Q: The target is UPF0235 protein KGQ41_04505, from an Alphaproteobacteria bacterium.

Target sequence: MGDYLSISGNTATLRIRLTPKAAKNGIGGTFTDEKGNVWLKASVTAVPEKGRANEALIELLSKTFKIRKTAITLASGETDRHKIFKISDIDEAATVRMRAPASAS

Starting minibinder: SEEKEKKRIDEMLKFHMNGYDGSGKPSPEDLEDAAESLKEYIKKLKHLRPFLLEKVKEFEEFVKNLPGYEKRKKIILKEIEKLKKMLQ

Predicted structure:
């Protein structure tokens, strides 16, 4: 449940499964892949071309978790639904906010 | 407009049926995403029930004719039946 988010010092690693061209923007729920990795589900209405869905996702993460956009870096998955983000300068309040969507089932 | 909404739904289905990677070979995850997106449109756009039913049936036929993934397809086809019930 909680392994979509890992913390090392003041840096978080966040695993997202993105659905682009969705009916709405949203974050909530988890998905467990074949390898047992847990991903936080997110959807954006934006198209996936030319990085538009990735930018919309960063905006959604920033707004939802109250984290500066400049602190959110896409570490892998530029063209994959399974994306890994690095988030710098996190504190305990941000950590609590990032774990909250997993409890909404 | 209604026509813009229909075009958006058509483009969403086309995207997933071509696969997230653009290969033309959707994965079971692509099919799951398509079904979930249709479900959200069914909830949101009740004025488009006949069109959405047409798209759900189109998606069902696509899944039935897609070779491979037989175990995962059974699960997805059950989800599609739930979508049809939402449209009744």
């Amino acid at each position: 449940m909680g392994d979509y988010l890992s913390i090392s010092g003041n840096t978080a690693t966040l695993r997202i499964r993105l659905t682009p061209k969705a009916a709405k923007n949203g974050i909530g729920g988890t998905f467990t892949d074949e390898k047992g990795n847990v991903w936080l589900k997110a959807s954006v209405t934006a198209v996936p071309e030319k990085g538009r869905a990735n930018e919309a996702l960063i905006e959604l993460l920033s707004k939802t978790f109250k984290i500066r956009k400049t602190a959110i870096t896409l570490a892998s998955g530029e063209t994959d639904r399974h994306k890994i983000f690095k988030i710098s300068d996190i504190d305990e309040a941000a950590t609590v906010r990032m774990r909250a969507p997993a409890s909404a089932s | 407009s209604e026509e813009k909404e229909k075009k958006r739904i058509d483009e969403m289905l086309k995207f997933h049926m071509n696969g997230y990677d653009g290969s033309g070979k959707p994965s079971p995850e692509d099919l799951e995403d398509a079904a979930e997106s249709l479900k959200e449109y069914i909830k949101k756009l009740k004025h488009l029930r006949p069109f959405l039913l047409e798209k759900v049936k189109e998606f069902e036929e696509f899944v039935k004719n897609l070779p491979g993934y037989e175990k995962r397809k059974k699960i997805i086809l059950k989800e599609i039946e739930k979508l049809k019930k939402m449209l009744q």

A: All structures and outcomes here are computed predictions, not measurements.

Q: What does Glu11Lys/Lys25Val/Tyr41Glu do to the binder?

A: Glu11 forms a salt bridge with target Lys21, Tyr41 rests on target Ala23, and Lys25 has no steady partner. The design ranks worse than the start, our reference. Both contacts fade, as do the bonds from Asp33 to target Thr19 and Glu40 to target Lys24. No single swap can be blamed.

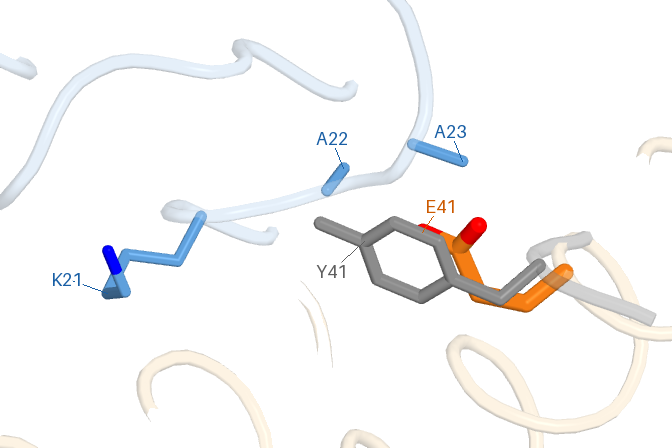
Tyr41Glu near target Ala23, with the old side chain gray, the new one orange and target residues blue. Throughout, dashed lines are the polar contacts of just the one model drawn; a bond that most other predictions lack is treated as absent in the text.

Q: And Glu11Lys/Arg49Lys/Pro50Lys?

A: Only Glu11 steadily touches the target, at Lys21. The set is predicted to be neutral, so the reference stays. Lys11 merely grazes that lysine, suggesting the bridge is dispensable.

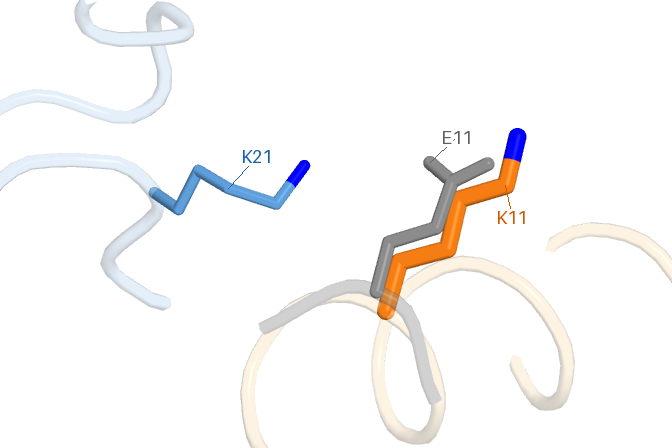
Glu11Lys beside target Lys21.

Q: What about Met12Lys/Tyr20Leu/Glu29Val?

A: Met12 lies against target Lys21, loop residue Tyr20 against target Pro20, Asp80 and Arg81, and Glu29 against target Arg17 and Arg81. Predicted affinity is far lower, and no reliable pose emerges. Losing the ring or placing lysine beside lysine could be responsible.

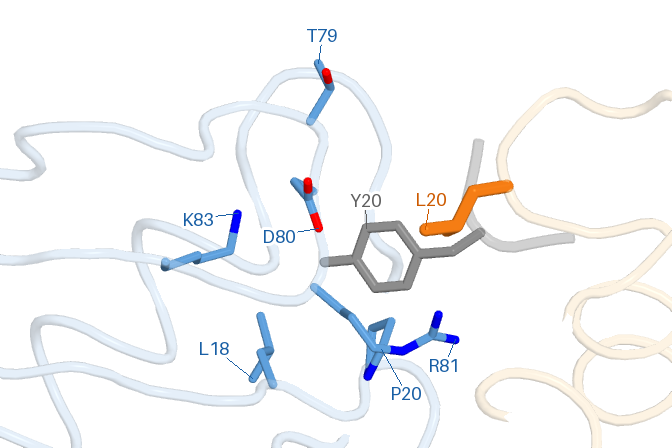
Tyr20Leu, overlaid on the reference pose, near target Pro20, Asp80 and Arg81.

Q: How does Met12Gln/Phe15Val fare?

A: Both first-helix residues touch target Lys21, and Phe15 also covers target Pro20 and Pro48. The calculation strongly disfavors the pair and cannot place the binder confidently. Valine may be too small to span the prolines.

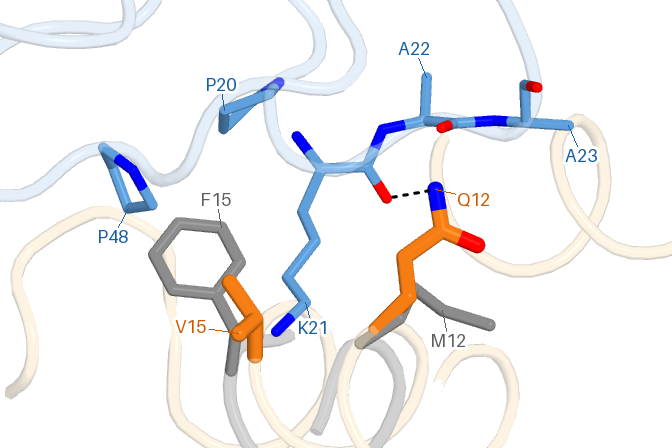
Met12Gln/Phe15Val near target Pro20, Lys21 and Pro48.

Q: And Met12Leu alone?

A: Met12 packs against target Lys21. This design is predicted to bind worse. Leucine only brushes target Lys21 and Ala22, and Glu40 loses its bridge to target Lys24. A branched hydrocarbon may follow the lysine less well than flexible methionine.

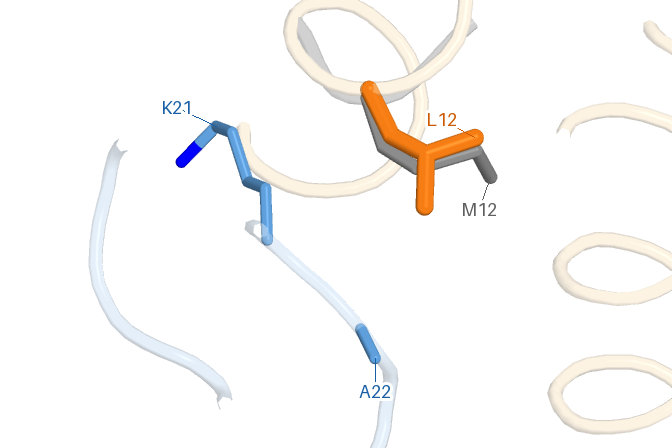
Met12Leu beside target Lys21 and Ala22.

Q: What happens with Met12Asp/Glu32Val?

A: Met12 meets target Lys21, while Glu32, on the second helix, pairs with target Arg17. The design ranks better and becomes the reference. Asp12 keeps the packing and adds a salt bridge, while Val32 hardly reaches the arginine. Binder Glu29 now bridges to target Arg17, and His16 hydrogen-bonds to the backbone of target Lys21. These bonds may explain the gain, but neither swap is isolated.

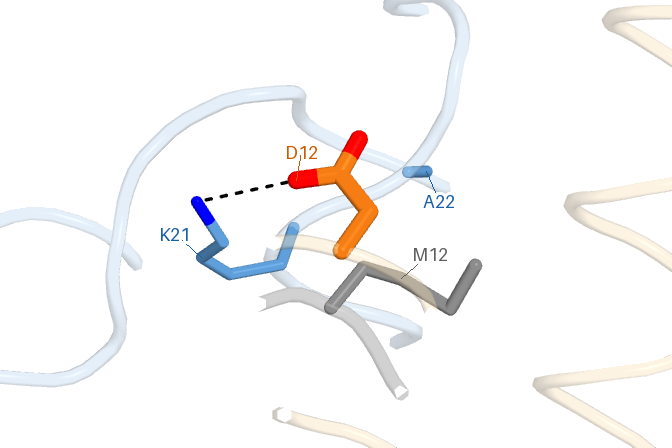
Met12Asp beside target Lys21 and Ala22.

Q: What about Ser37Thr?

A: Ser37, on the second helix, only skims target Lys21 and Ala23. The swap is predicted to be beneficial and joins the reference. Threonine packs against target Ala22, its extra methyl group probably filling a small gap.

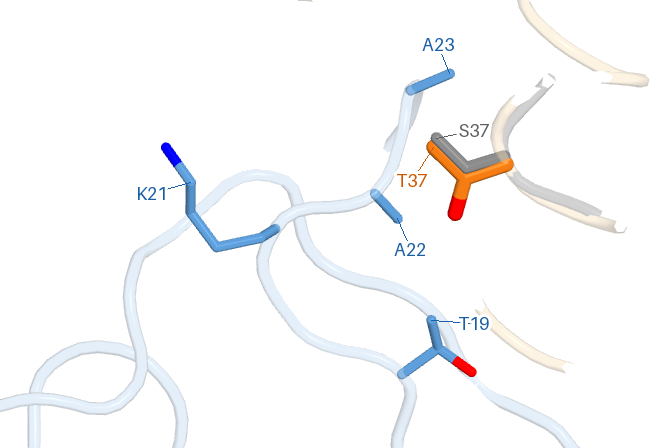
Ser37Thr near target Lys21, Ala22 and Ala23.

Q: And Tyr20His/Asp33Glu/Tyr41Leu?

A: Tyr20 contacts target Pro20, Asp80 and Arg81, and Tyr41 target Ala23. Asp33 bridges target Arg17 and Arg81 and hydrogen-bonds to target Thr19. The design ranks far worse. It has no dependable pose, perhaps because three contact points change together.

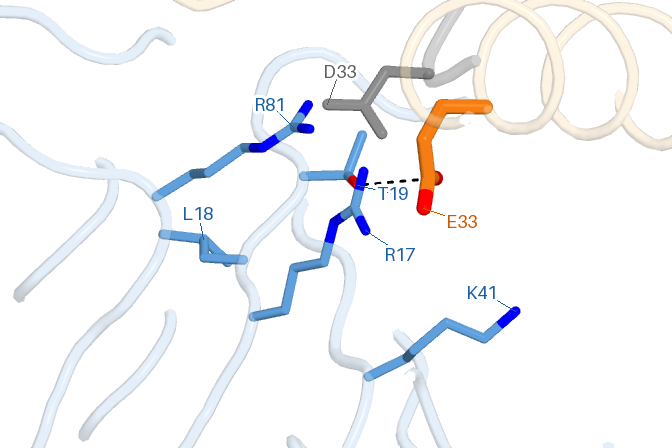
Asp33Glu among target Arg17, Thr19 and Arg81.

Q: How about Glu11Gln/Asp30Ser?

A: Glu11 now only grazes target Lys21, whereas Asp30 pairs with target Arg81. Predicted affinity is much lower, with the binder's placement uncertain. Since Glu11 seems dispensable, losing the charge of Asp30 is the likelier cause.

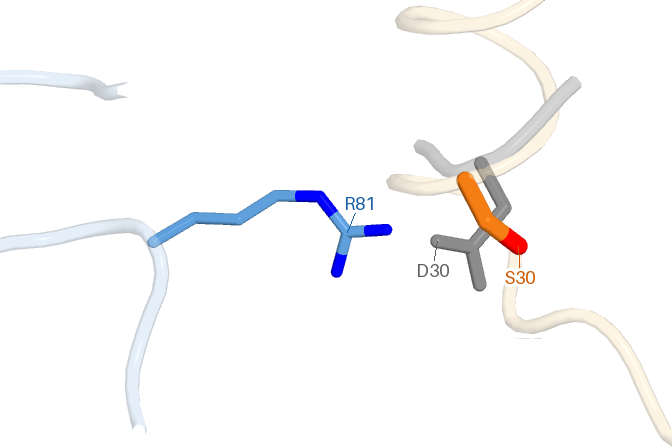
Asp30Ser beside target Arg81.

Q: What does Tyr41Phe do?

A: Tyr41, on the second helix, rests on target Ala23. Removing its hydroxyl is strongly disfavored by the calculation. Phenylalanine keeps that packing, and binder Arg8 gains a hydrogen bond to the backbone of target Ala22, so the contacts do not explain the drop.

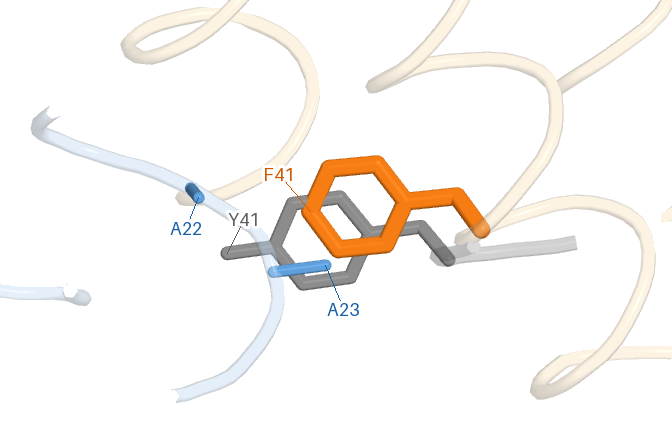
Tyr41Phe beside target Ala22 and Ala23.

Q: And Phe15Arg/Asn18Gln?

A: Phe15 covers target Pro20, Lys21 and Pro48, while Asn18 has no lasting contact. The design is predicted to bind far worse and finds no convincing pose. Arginine probably suits neither the nonpolar prolines nor the positive lysine.

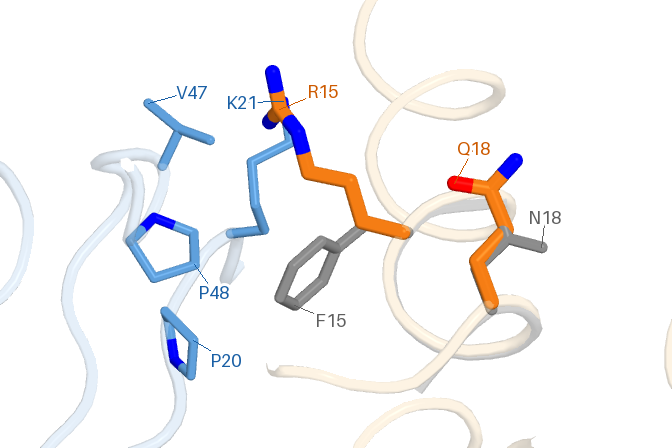
Phe15Arg/Asn18Gln, overlaid on the reference pose, near target Pro20, Lys21 and Pro48.

Q: What about Arg8Phe/Tyr20Phe/Glu29Ile?

A: Arg8 sits near target Lys21 and hydrogen-bonds to the backbone of target Thr45. Tyr20, besides packing, bonds to the backbone of target Asp80, and Glu29 pairs with target Arg17. The set is predicted to be highly deleterious. Lost polar bonds are a plausible cause, but there is no trustworthy pose to inspect.

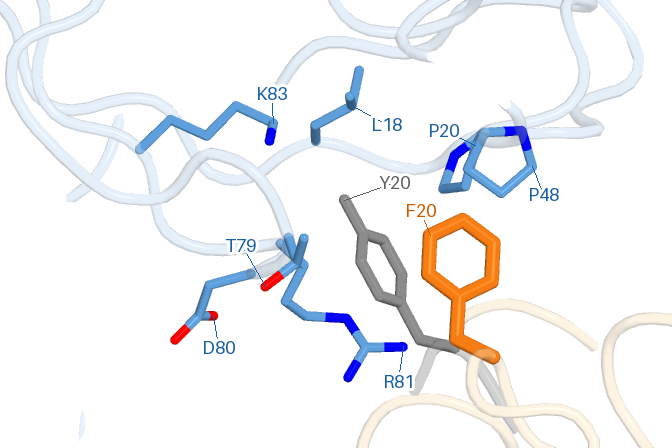
Tyr20Phe, overlaid on the reference pose, near target Pro20, Asp80 and Arg81.

Q: How does Glu40Lys/Arg72Glu fare?

A: Glu40 pairs with target Lys24, and Arg72, on the fourth helix, with target Glu34. The design ranks far worse, without a reliable pose. Both reversals would put like charges together, probably turning attraction into repulsion.

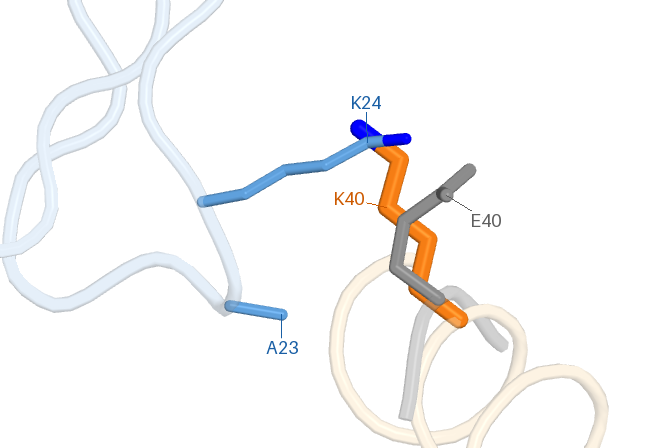
Glu40Lys beside target Ala23 and Lys24.

Q: And Ser27Glu/Glu40Ala?

A: Loop residue Ser27 brushes target Arg81, and Glu40 bridges to target Lys24. Predicted affinity is lower. Glu27 finds no steady partner and Ala40 only skims target Ala23, so the missing bridge is the likely cost.

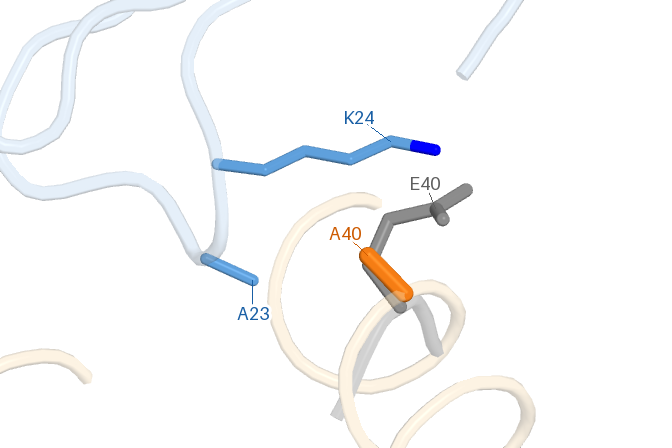
Glu40Ala beside target Ala23 and Lys24.

Q: What happens with Asp12Met/Glu36Asp/Lys44Met?

A: Asp12 pairs with target Lys21, Glu36 scarcely reaches target Lys41, and Lys44 hydrogen-bonds to the backbone of target Ala23. The calculation favors this design, making it the reference. Met12 keeps the packing without the bridge, Met44 makes only glancing contact, and binder Arg8 and His16 lose their hydrogen bonds. However, Asp36 forms a salt bridge with target Lys41, and Arg8 no longer crowds the like charge of target Lys21. These changes may outweigh the losses, though no swap earns the credit alone.

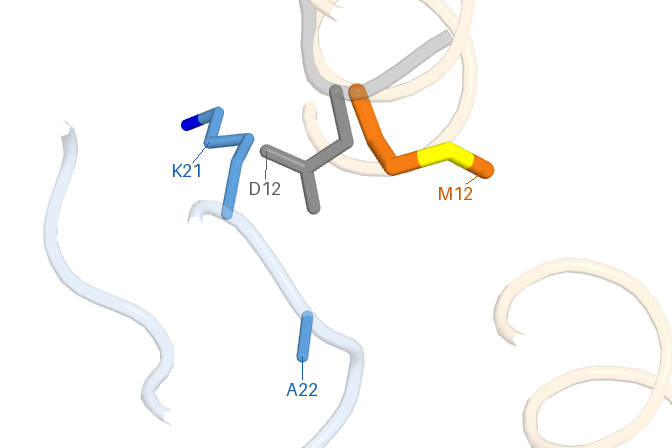
Asp12Met beside target Lys21 and Ala22.

Q: What about Asp33Glu alone?

A: Asp33, on the second helix, holds target Arg17, Thr19 and Arg81. The design is predicted to bind far worse. Glutamate keeps both salt bridges but loses the hydrogen bond to the threonine. Binder Glu29 also loses its backbone bond and packing, and Asp36 its bridge, suggesting that one extra methylene displaces the neighbors.

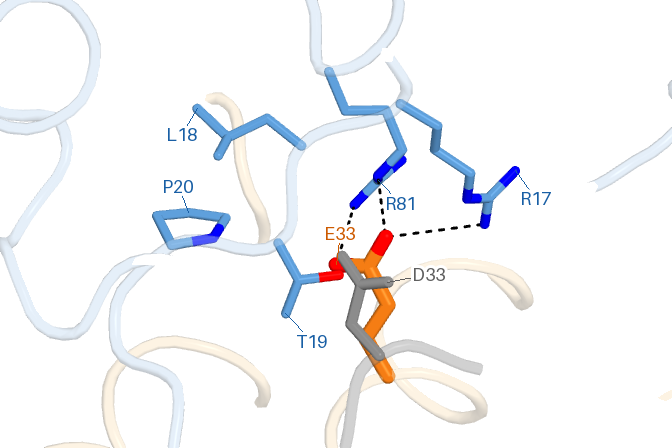
Asp33Glu among target Arg17, Thr19 and Arg81.

Q: And Tyr41Glu alone?

A: Tyr41 lies against target Ala23. The swap is predicted to be deleterious. Glutamate still packs there, so the contacts offer no clear reason.

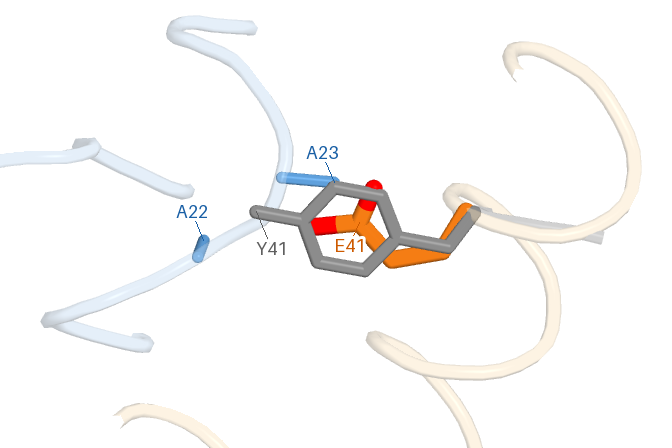
Tyr41Glu beside target Ala22 and Ala23.

Q: How about Phe15Val/Glu29Gln/Tyr41Asn?

A: Phe15 covers target Pro20, Lys21 and Pro48, Glu29 touches target Arg17 and Arg81, and Tyr41 meets target Ala23. Predicted affinity is far lower, and the pose is uncertain. Removing two aromatic rings probably costs too much packing.

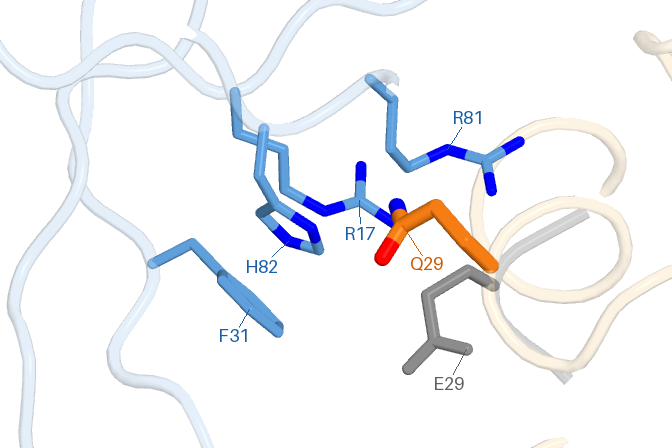
Glu29Gln, overlaid on the reference pose, near target Arg17 and Arg81.

Q: What does Val32Leu/Tyr41Leu do?

A: Val32 grazes target Arg17, and Tyr41 rests on target Ala23. The design ranks worse. Leu32 reaches target Phe31, Leu41 keeps the alanine contact, and His16 regains its bond to target Lys21. Thr37, though, loses its packing on target Ala22, which may contribute.

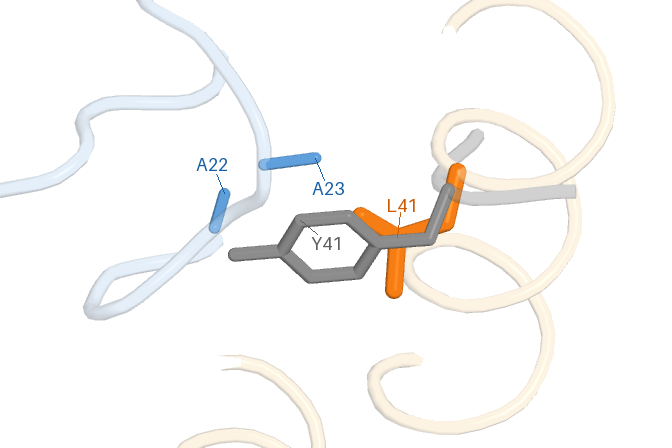
Tyr41Leu beside target Ala22 and Ala23.

Q: Which design is best overall?

A: The one carrying Glu32Val/Glu36Asp/Ser37Thr/Lys44Met, with Met12 restored. It is predicted to bind far better than the start, through a confidently modelled interface.

Final sequence: SEEKEKKRIDEMLKFHMNGYDGSGKPSPEDLVDAADTLKEYIKMLKHLRPFLLEKVKEFEEFVKNLPGYEKRKKIILKEIEKLKKMLQ

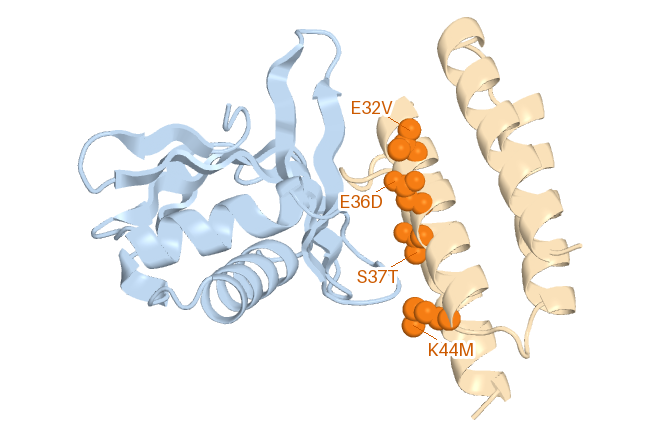
The final complex, with the target pale blue, the binder pale orange and side chains that differ from the start as orange spheres.

Q: What does this target want from a binder?

A: The predictions favor well-placed acids facing its positive side chains: Asp33 at target Arg17, Thr19 and Arg81, Asp30 at target Arg81, Asp36 at target Lys41, and Glu40 at target Lys24. Binder Glu29 adds a backbone bond to target Arg17, and Arg72 pairs with target Glu34.

For packing, they favor aromatic Phe15 and Tyr20 over target Pro20 and Pro48, Thr37 against target Ala22, and Tyr41 on target Ala23. Methionine or aspartate at binder position 12 can meet target Lys21. Support for Phe15, Tyr20 and most charged positions comes only from combined swaps.

They disfavor shrinking the rings, removing or reversing the charges at binder positions 30 and 40, and putting leucine at 12. Even conservative swaps need care: Asp33Glu and Tyr41Phe each sharply lower predicted affinity.